Designing a minibinder against CusF

A histidine, whose ring can both make hydrogen bonds and lie against nonpolar side chains, stands out among the strands that form this binding site. The target is the copper-binding protein CusF from Alphaproteobacteria, and the binder is a helical miniprotein of 65 residues. Every structure and binding effect described here is inferred by computation, and none is observed experimentally.

Target sequence: MKKILPAILLAIATAGASQPAFAHGATQPKHGGIVSMSGETLFELVNAPTGIQLFVVDDDEPVVATAMTAKLSLDAGGKTQNIMLKPAAGNRFDGPVLKLKPGAKLGVLVIDKTSQAHLGTTFIIK

Starting binder: MTYEEMRREIERMIRDIRGAIKDLDDLRMNARLLIMGDRPEEYSEEFKEMLERVIRELYEEYFLQ

Co-folded model of the target and the binder:
């Protein structure tokens, strides 16, 4: 008779082929923003109602914001606005409220005050 | 700031973040942010012309070669 039960075995095989949201786990935002990885540095940008927030993790270690200088460049509609961020708690840097329109380019430059090493990435706003 | 100092500062930035610079516009954006910060209006037009020259020279040297 029957042996349509391959469906049960197929379901198990389907489960075994679970390559879940592969990219989701590795690059999911920790703070509800957008993420960009440049080399070993992970940048997360949050456009909060109180202002822009940048979170920086270098080589899987959160940076010490007070040891760094952080700057943004917002390029939209052929105009550029440069913004100095302020170090906040932990690895967060705070800026003003910004209008981030689709297609805008946001350059990030973070500089270690002691070593003068530069960390950086570019966000394209979707 | 002299031409040599400016060139050296921007070269160091290029070496550190080269992967984040895709074209001349990216280099210009980052170099202007590095050198002039959030107050580009406080720099003379002569200074900005020197900066643009350095940007184009370094782009040719590091990205077009």
């Amino acid at each position: 008779m029957k042996k349509i039960l391959p469906a049960i075995l197929l379901a198990i095989a389907t489960a075994g082929a679970s390559q879940p949201a592969f990219a989701h786990g590795a690059t999911q935002p920790k703070h509800g923003g957008i993420v960009s990885m440049s080399g070993e540095t992970l940048f997360e940008l949050v456009n909060a109602p109180t202002g822009i927030q940048l979170f920086v993790v270098d080589d899987d270690e959160p940076v010490v914001a007070t040891a760094m200088t952080a700057k943004l460049s917002l390029d939209a509609g052929g105009k550029t606005q440069n913004i100095m961020l302020k170090p906040a708690a932990g690895n967060r840097f705070d800026g003003p409220v910004l209008k981030l329109k689709p297609g805008a380019k946001l350059g990030v430059l973070v500089i270690d005050k002691t070593s003068q090493a530069h960390l950086g990435t570019t966000f394209i706003i979707k | 700031m002299t031409y040599e100092e400016m060139r050296r500062e921007i070269e160091r930035m290029i070496r550190d973040i080269r992967g984040a610079i895709k074209d001349l516009d990216d280099l210009r954006m980052n170099a202007r942010l590095l050198i002039m910060g959030d107050r580009p209006e406080e720099y003379s037009e002569e200074f900005k012309e020197m900066l643009e020259r350095v940007i184009r020279e370094l782009y040719e040297e590091y990205f077009l070669q």

In the starting model, the binder's first helix lies by that histidine, target H118. Its second helix crosses target K71, S73, K105 and L109, and the following loop reaches target N82. Each candidate is made from the best design so far, called the template, and compared with it. Mutations always refer to the binder.

1. Problem: What does R12N/I14V, in the first helix, do to binding? Solution: The pair is predicted to improve binding and becomes the template. R12 rests against target Q116 and H118, whereas the shorter, neutral N12 only grazes H118. Position 14 has no lasting target contact as either residue. The contacts do not explain the gain, and neither mutation can be credited alone.

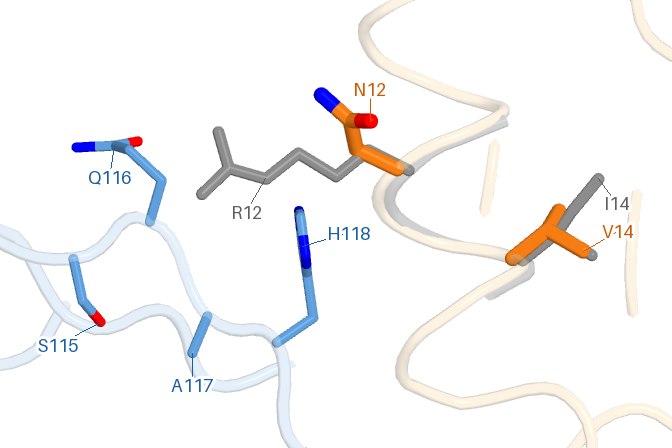
R12N/I14V near target Q116 and H118, with old side chains in gray, new ones in orange and target residues in blue. The close-ups each come from a single predicted structure, whose polar contacts are dashed; a bond that most other predictions lack is treated as absent in the text.

2. Problem: How does D26W, in the second helix, fare? Solution: Predicted affinity falls. D26 forms a salt bridge with target K105, while W26 lies against K105, L106 and T122. Binder M29 loses target K105 and G107 and picks up D75. Since a later candidate gives up the salt bridge without penalty, the bulky ring disturbing M29 is the likelier cause.

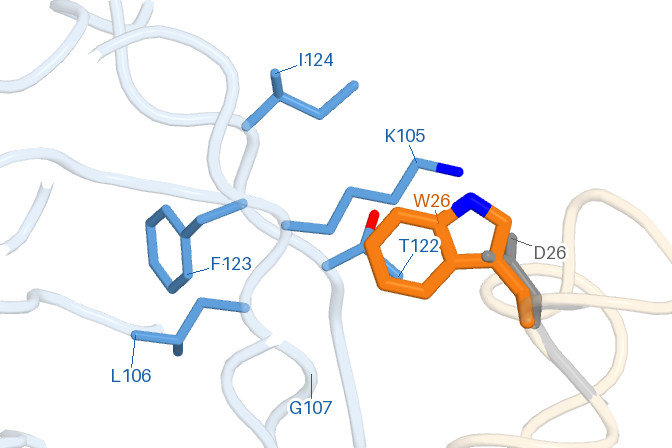
D26W beside target K105, L106 and T122.

3. Problem: What follows from D38M, in the loop after the second helix? Solution: The candidate underperforms in silico. M38 keeps the aspartate's contacts with target N82, I83 and M84 and also reaches K71, but the backbone hydrogen bond between binder L34 and K71 disappears. The longer side chain may unsettle this corner, though the contacts give no firm explanation.

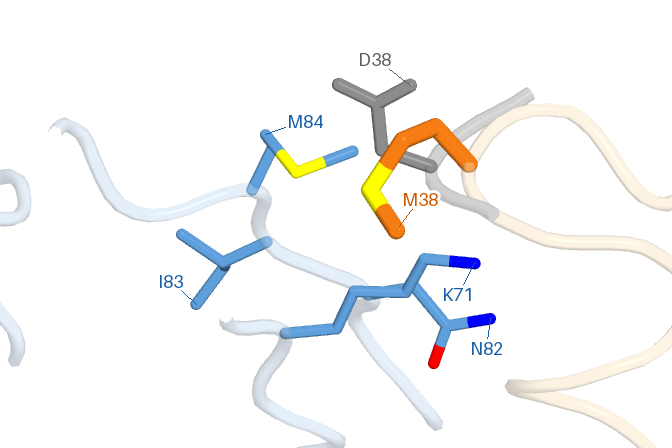
D38M with target K71, N82, I83 and M84.

4. Problem: What is the effect of D16L, in the first helix? Solution: It is predicted to destabilize the complex severely. D16 sits against target H118 and hydrogen-bonds to both its side chain and its backbone. Leucine is similar in size, but its side chain cannot make these bonds, and the candidate has no reliable modelled placement. This suggests that the polar grip on H118 helps position the binder.

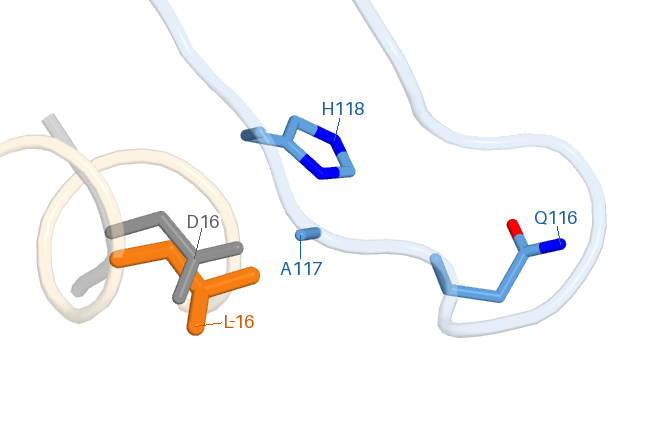
D16L near target Q116, A117 and H118.

5. Problem: How does D16N/M29S, with one mutation in each helix, compare? Solution: This candidate is predicted to bind far worse, and its position on the target is uncertain. N16 keeps the shape of the aspartate that holds target H118 but lacks its charge. S29 is probably too short to cover target S73, K105 and G107 as methionine does. Either change, or both, could be responsible.

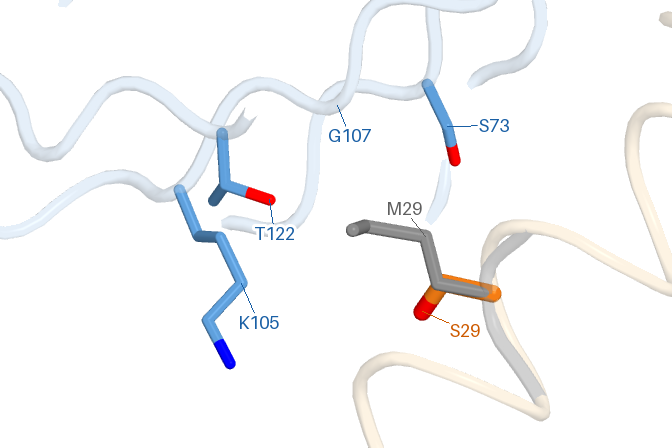
M29S near target S73, K105 and G107, with the candidate laid onto the earlier design's pose.

6. Problem: What happens with M13N/D16V, both in the first helix? Solution: Predicted affinity falls sharply, and no dependable binding arrangement emerges. In the template, M13 offers a nonpolar surface to target L109 and H118, which the short, polar asparagine would match poorly. Valine removes the side-chain hydrogen bonding of D16. That loss might suffice, so the cost of M13N remains unknown.

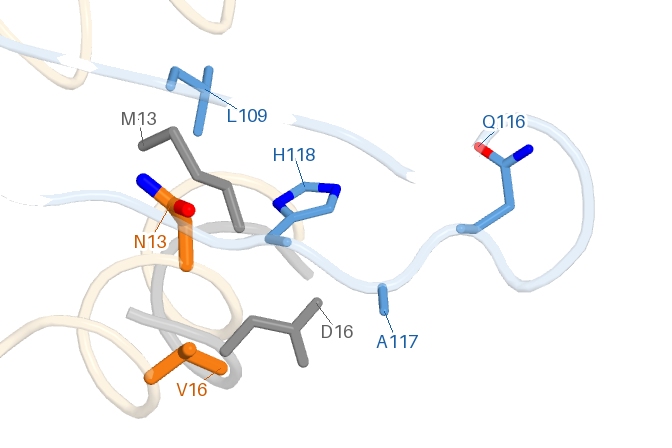
M13N/D16V near target L109, Q116 and H118.

7. Problem: What does L34Y, in the second helix, bring? Solution: It is predicted to impair binding greatly. L34 leans on target L109 and makes a backbone hydrogen bond to K71. With tyrosine, the binder cannot be placed with confidence, so its new contacts are unknown. A plausible reading is that the long, rigid aromatic side chain exceeds the available space.

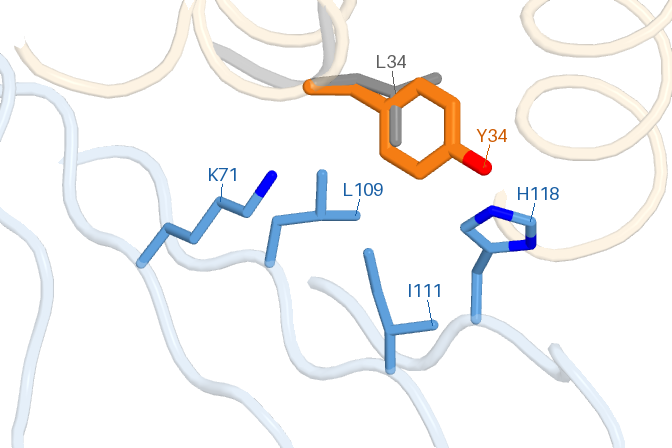
L34Y near target K71, L109 and I111, with the candidate laid onto the earlier design's pose.

8. Problem: Where does D16Y, in the first helix, leave the design? Solution: It underperforms in silico by a wide margin. Y16 spreads over target Q116, A117 and H118 but makes none of the aspartate's hydrogen bonds. Broader contact apparently cannot replace a short, charged group that meets both the histidine and its backbone.

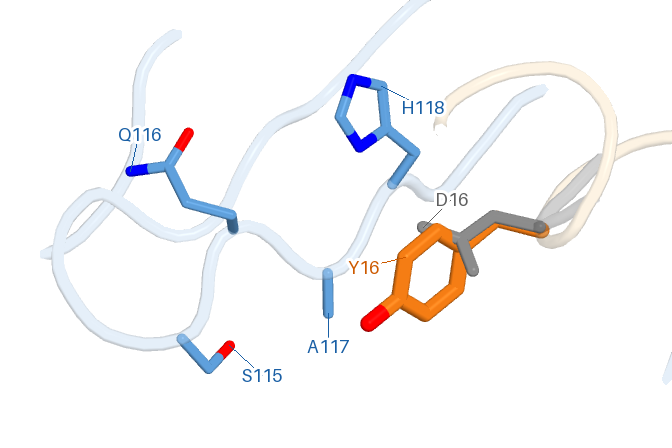
D16Y alongside target Q116, A117 and H118.

9. Problem: How does the complex respond to N30F, in the second helix? Solution: The mutation is predicted to stabilize it, and the template now carries R12N/I14V/N30F. N30 only brushes target V108 and L109, whereas F30 settles against G107, L109, T121 and T122. Glycine has no side chain, so G107 probably leaves a shallow hollow that a ring can fill, with the leucine and threonines supplying nonpolar surface around it.

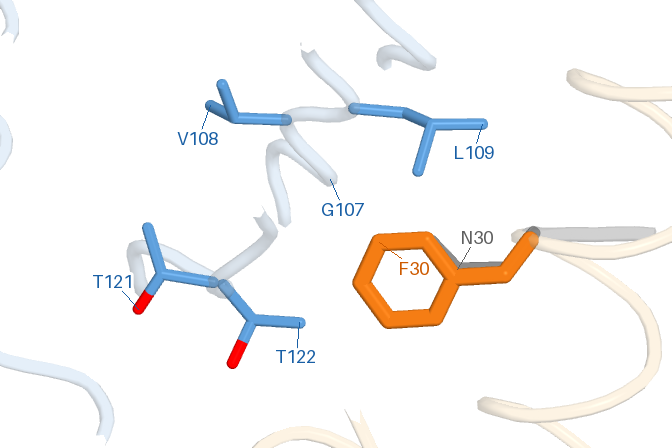
N30F among target G107, L109, T121 and T122.

10. Problem: What comes of R32Q, in the second helix? Solution: Predicted affinity is essentially unchanged, and the template stays. Arginine and glutamine both make only glancing contact with target N82. The positive charge seems to contribute little at this peripheral position.

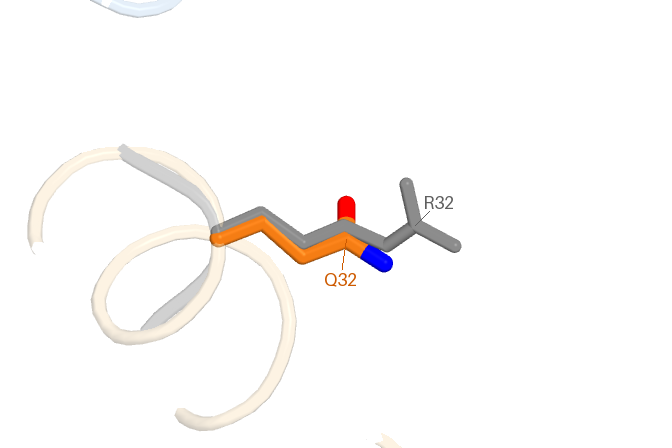
R32Q, with no target residue near enough to be drawn.

11. Problem: What does L34H/D38L, in the second helix and the following loop, do? Solution: The pair performs about as well as the template in silico and is not kept. H34 still meets target L109 but loses the backbone hydrogen bond to K71, and binder F30 slips off L109. L38 adds target I83 to the N82 and M84 contacts that D38 has in this template. Each mutation may be harmless, or their effects may cancel.

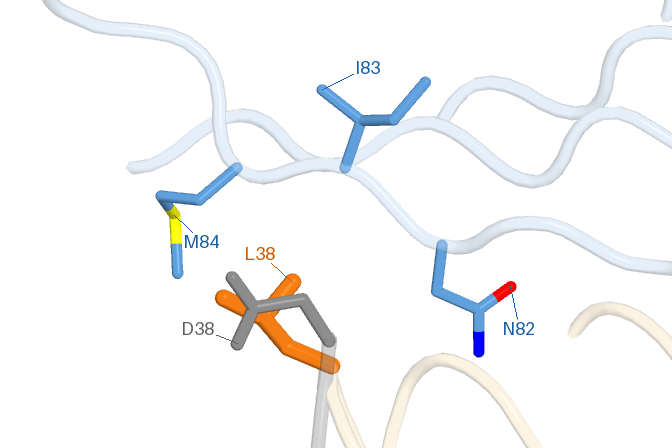
D38L next to target N82, I83 and M84.

12. Problem: How does L33K, in the second helix, affect binding? Solution: The candidate is predicted to bind much worse. L33 nestles among target K71, L72, S73 and N82. K33 keeps K71, including a backbone hydrogen bond, and N82, but loses L72 and S73. It gains a hydrogen bond to the I83 backbone, and binder A20 meets target T121, while binder G37 loses its backbone bond to N82. A charged tip near target K71 probably suits this spot less than leucine's compact nonpolar branch.

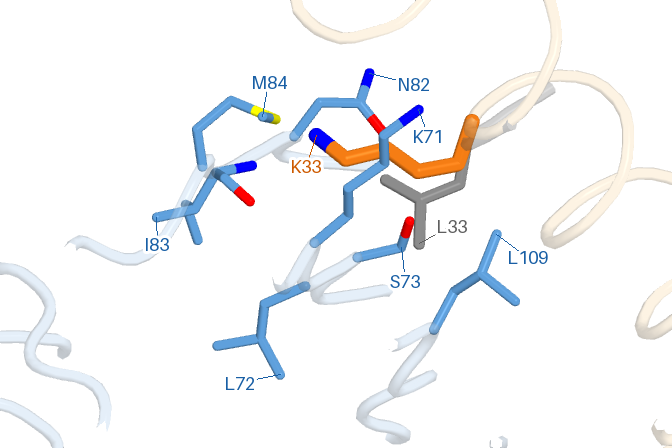
L33K among target K71, L72, S73, N82 and I83.

13. Problem: What is the result of L34M, in the second helix? Solution: Predicted binding holds level, so the template is retained. M34 preserves the backbone hydrogen bond to target K71 and the contact with L109, and extends to I111 with no evident benefit. A flexible chain seems able to adapt where the larger tyrosine cannot.

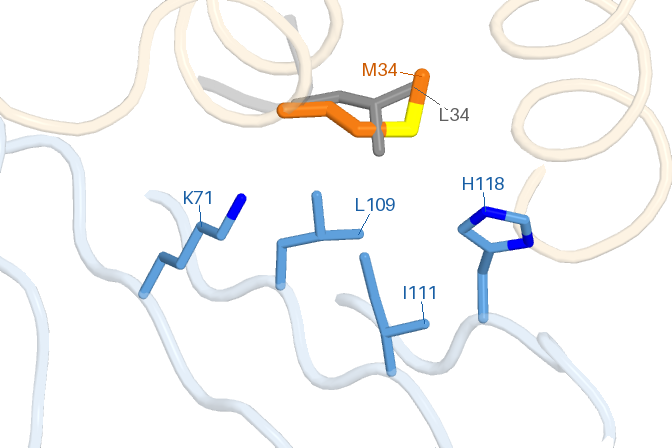
L34M with target K71, L109 and I111.

14. Problem: How does A20I, in the first helix, compare? Solution: It neither outperforms nor underperforms in silico, and A20 stays. Alanine skims target S38, G120, T121 and T122, while isoleucine makes firmer contact with G120 and T121. However, binder F30 loses target L109 and T122, so the gain in one place may be offset in another.

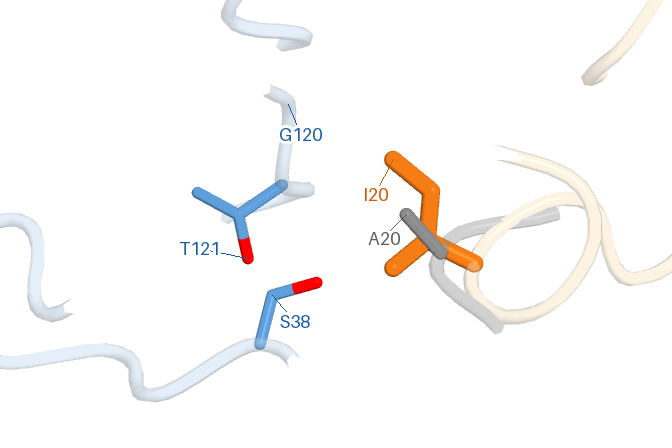
A20I near target S38, G120 and T121.

15. Problem: What does D26Q, in the second helix, change? Solution: Predicted affinity stays about the same, and the mutation is not carried forward. Q26 trades the salt bridge with target K105 for a hydrogen bond to T122. Binder M29 loses K105, and F30 loses T122. The salt bridge therefore appears replaceable, at least by a slender polar residue that finds another partner.

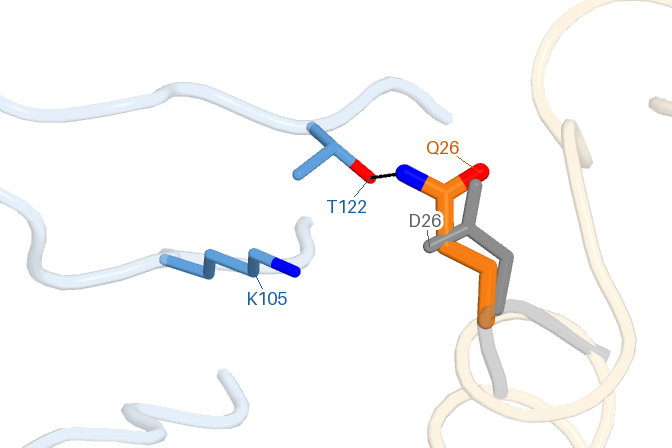
D26Q with target K105 and T122.

16. Problem: What happens with F30Y, in the second helix? Solution: The complex is predicted to be about equally stable, and F30 remains. Y30 keeps the ring contacts with target G107 and L109, while those with T121 and T122 give way to hydrogen bonds with T122 and the backbones of V108 and T121. Binder A20 also gains contact with T121 and a backbone hydrogen bond to T122. The new bonds may only repay the cost of taking polar groups out of water.

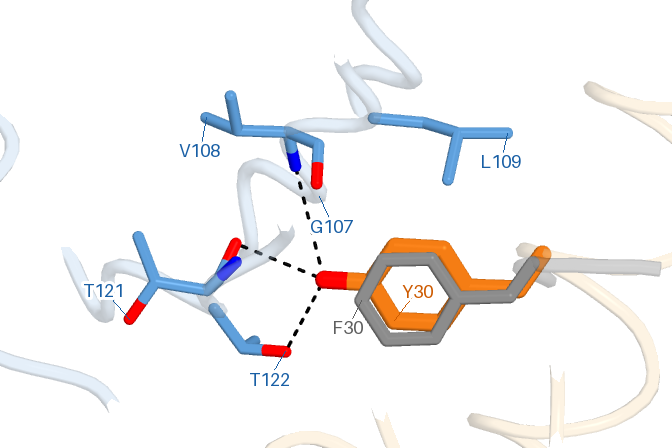
F30Y among target G107, V108, L109, T121 and T122.

The best design overall is candidate 9, carrying R12N/I14V/N30F. It is predicted to bind far better than the starting binder, and its interface is modelled with confidence.

Final binder: MTYEEMRREIENMVRDIRGAIKDLDDLRMFARLLIMGDRPEEYSEEFKEMLERVIRELYEEYFLQ

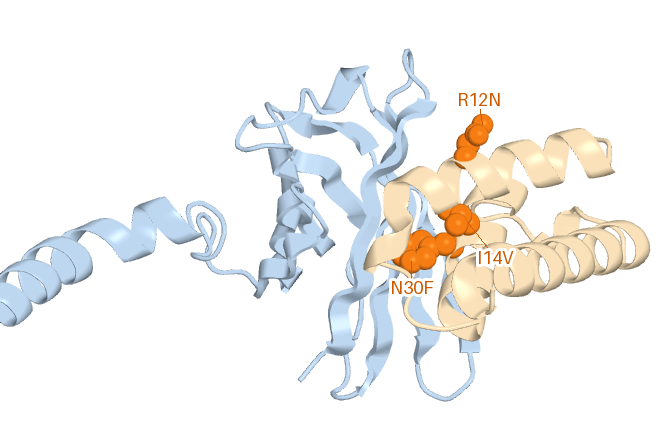
The final complex, with the target in pale blue, the binder in pale orange and side chains that differ from the start as orange spheres.

For this target, the predictions favor an aspartate at binder position 16, hydrogen-bonded to H118 and its backbone. Every candidate that replaces it fares far worse in silico. Binder M13 and I17 surround it with nonpolar contacts to target L109, H118 and L119, though neither is tested alone.

On the second helix, the predictions favor an aromatic ring, phenylalanine or tyrosine, at position 30 over target G107 and L109. They also favor leucine at 33 and a moderately sized nonpolar residue, leucine or methionine, at 34. M29 covers target S73, K105 and G107, but its individual worth is unresolved. Position 26 accepts aspartate or glutamine, and positions 20 and 32 tolerate the changes tried.

The models argue against leucine or tyrosine at 16, tryptophan at 26, lysine at 33, tyrosine at 34 and methionine at 38. Extra contacts alone do not reliably raise predicted affinity, especially when they come at the expense of existing ones.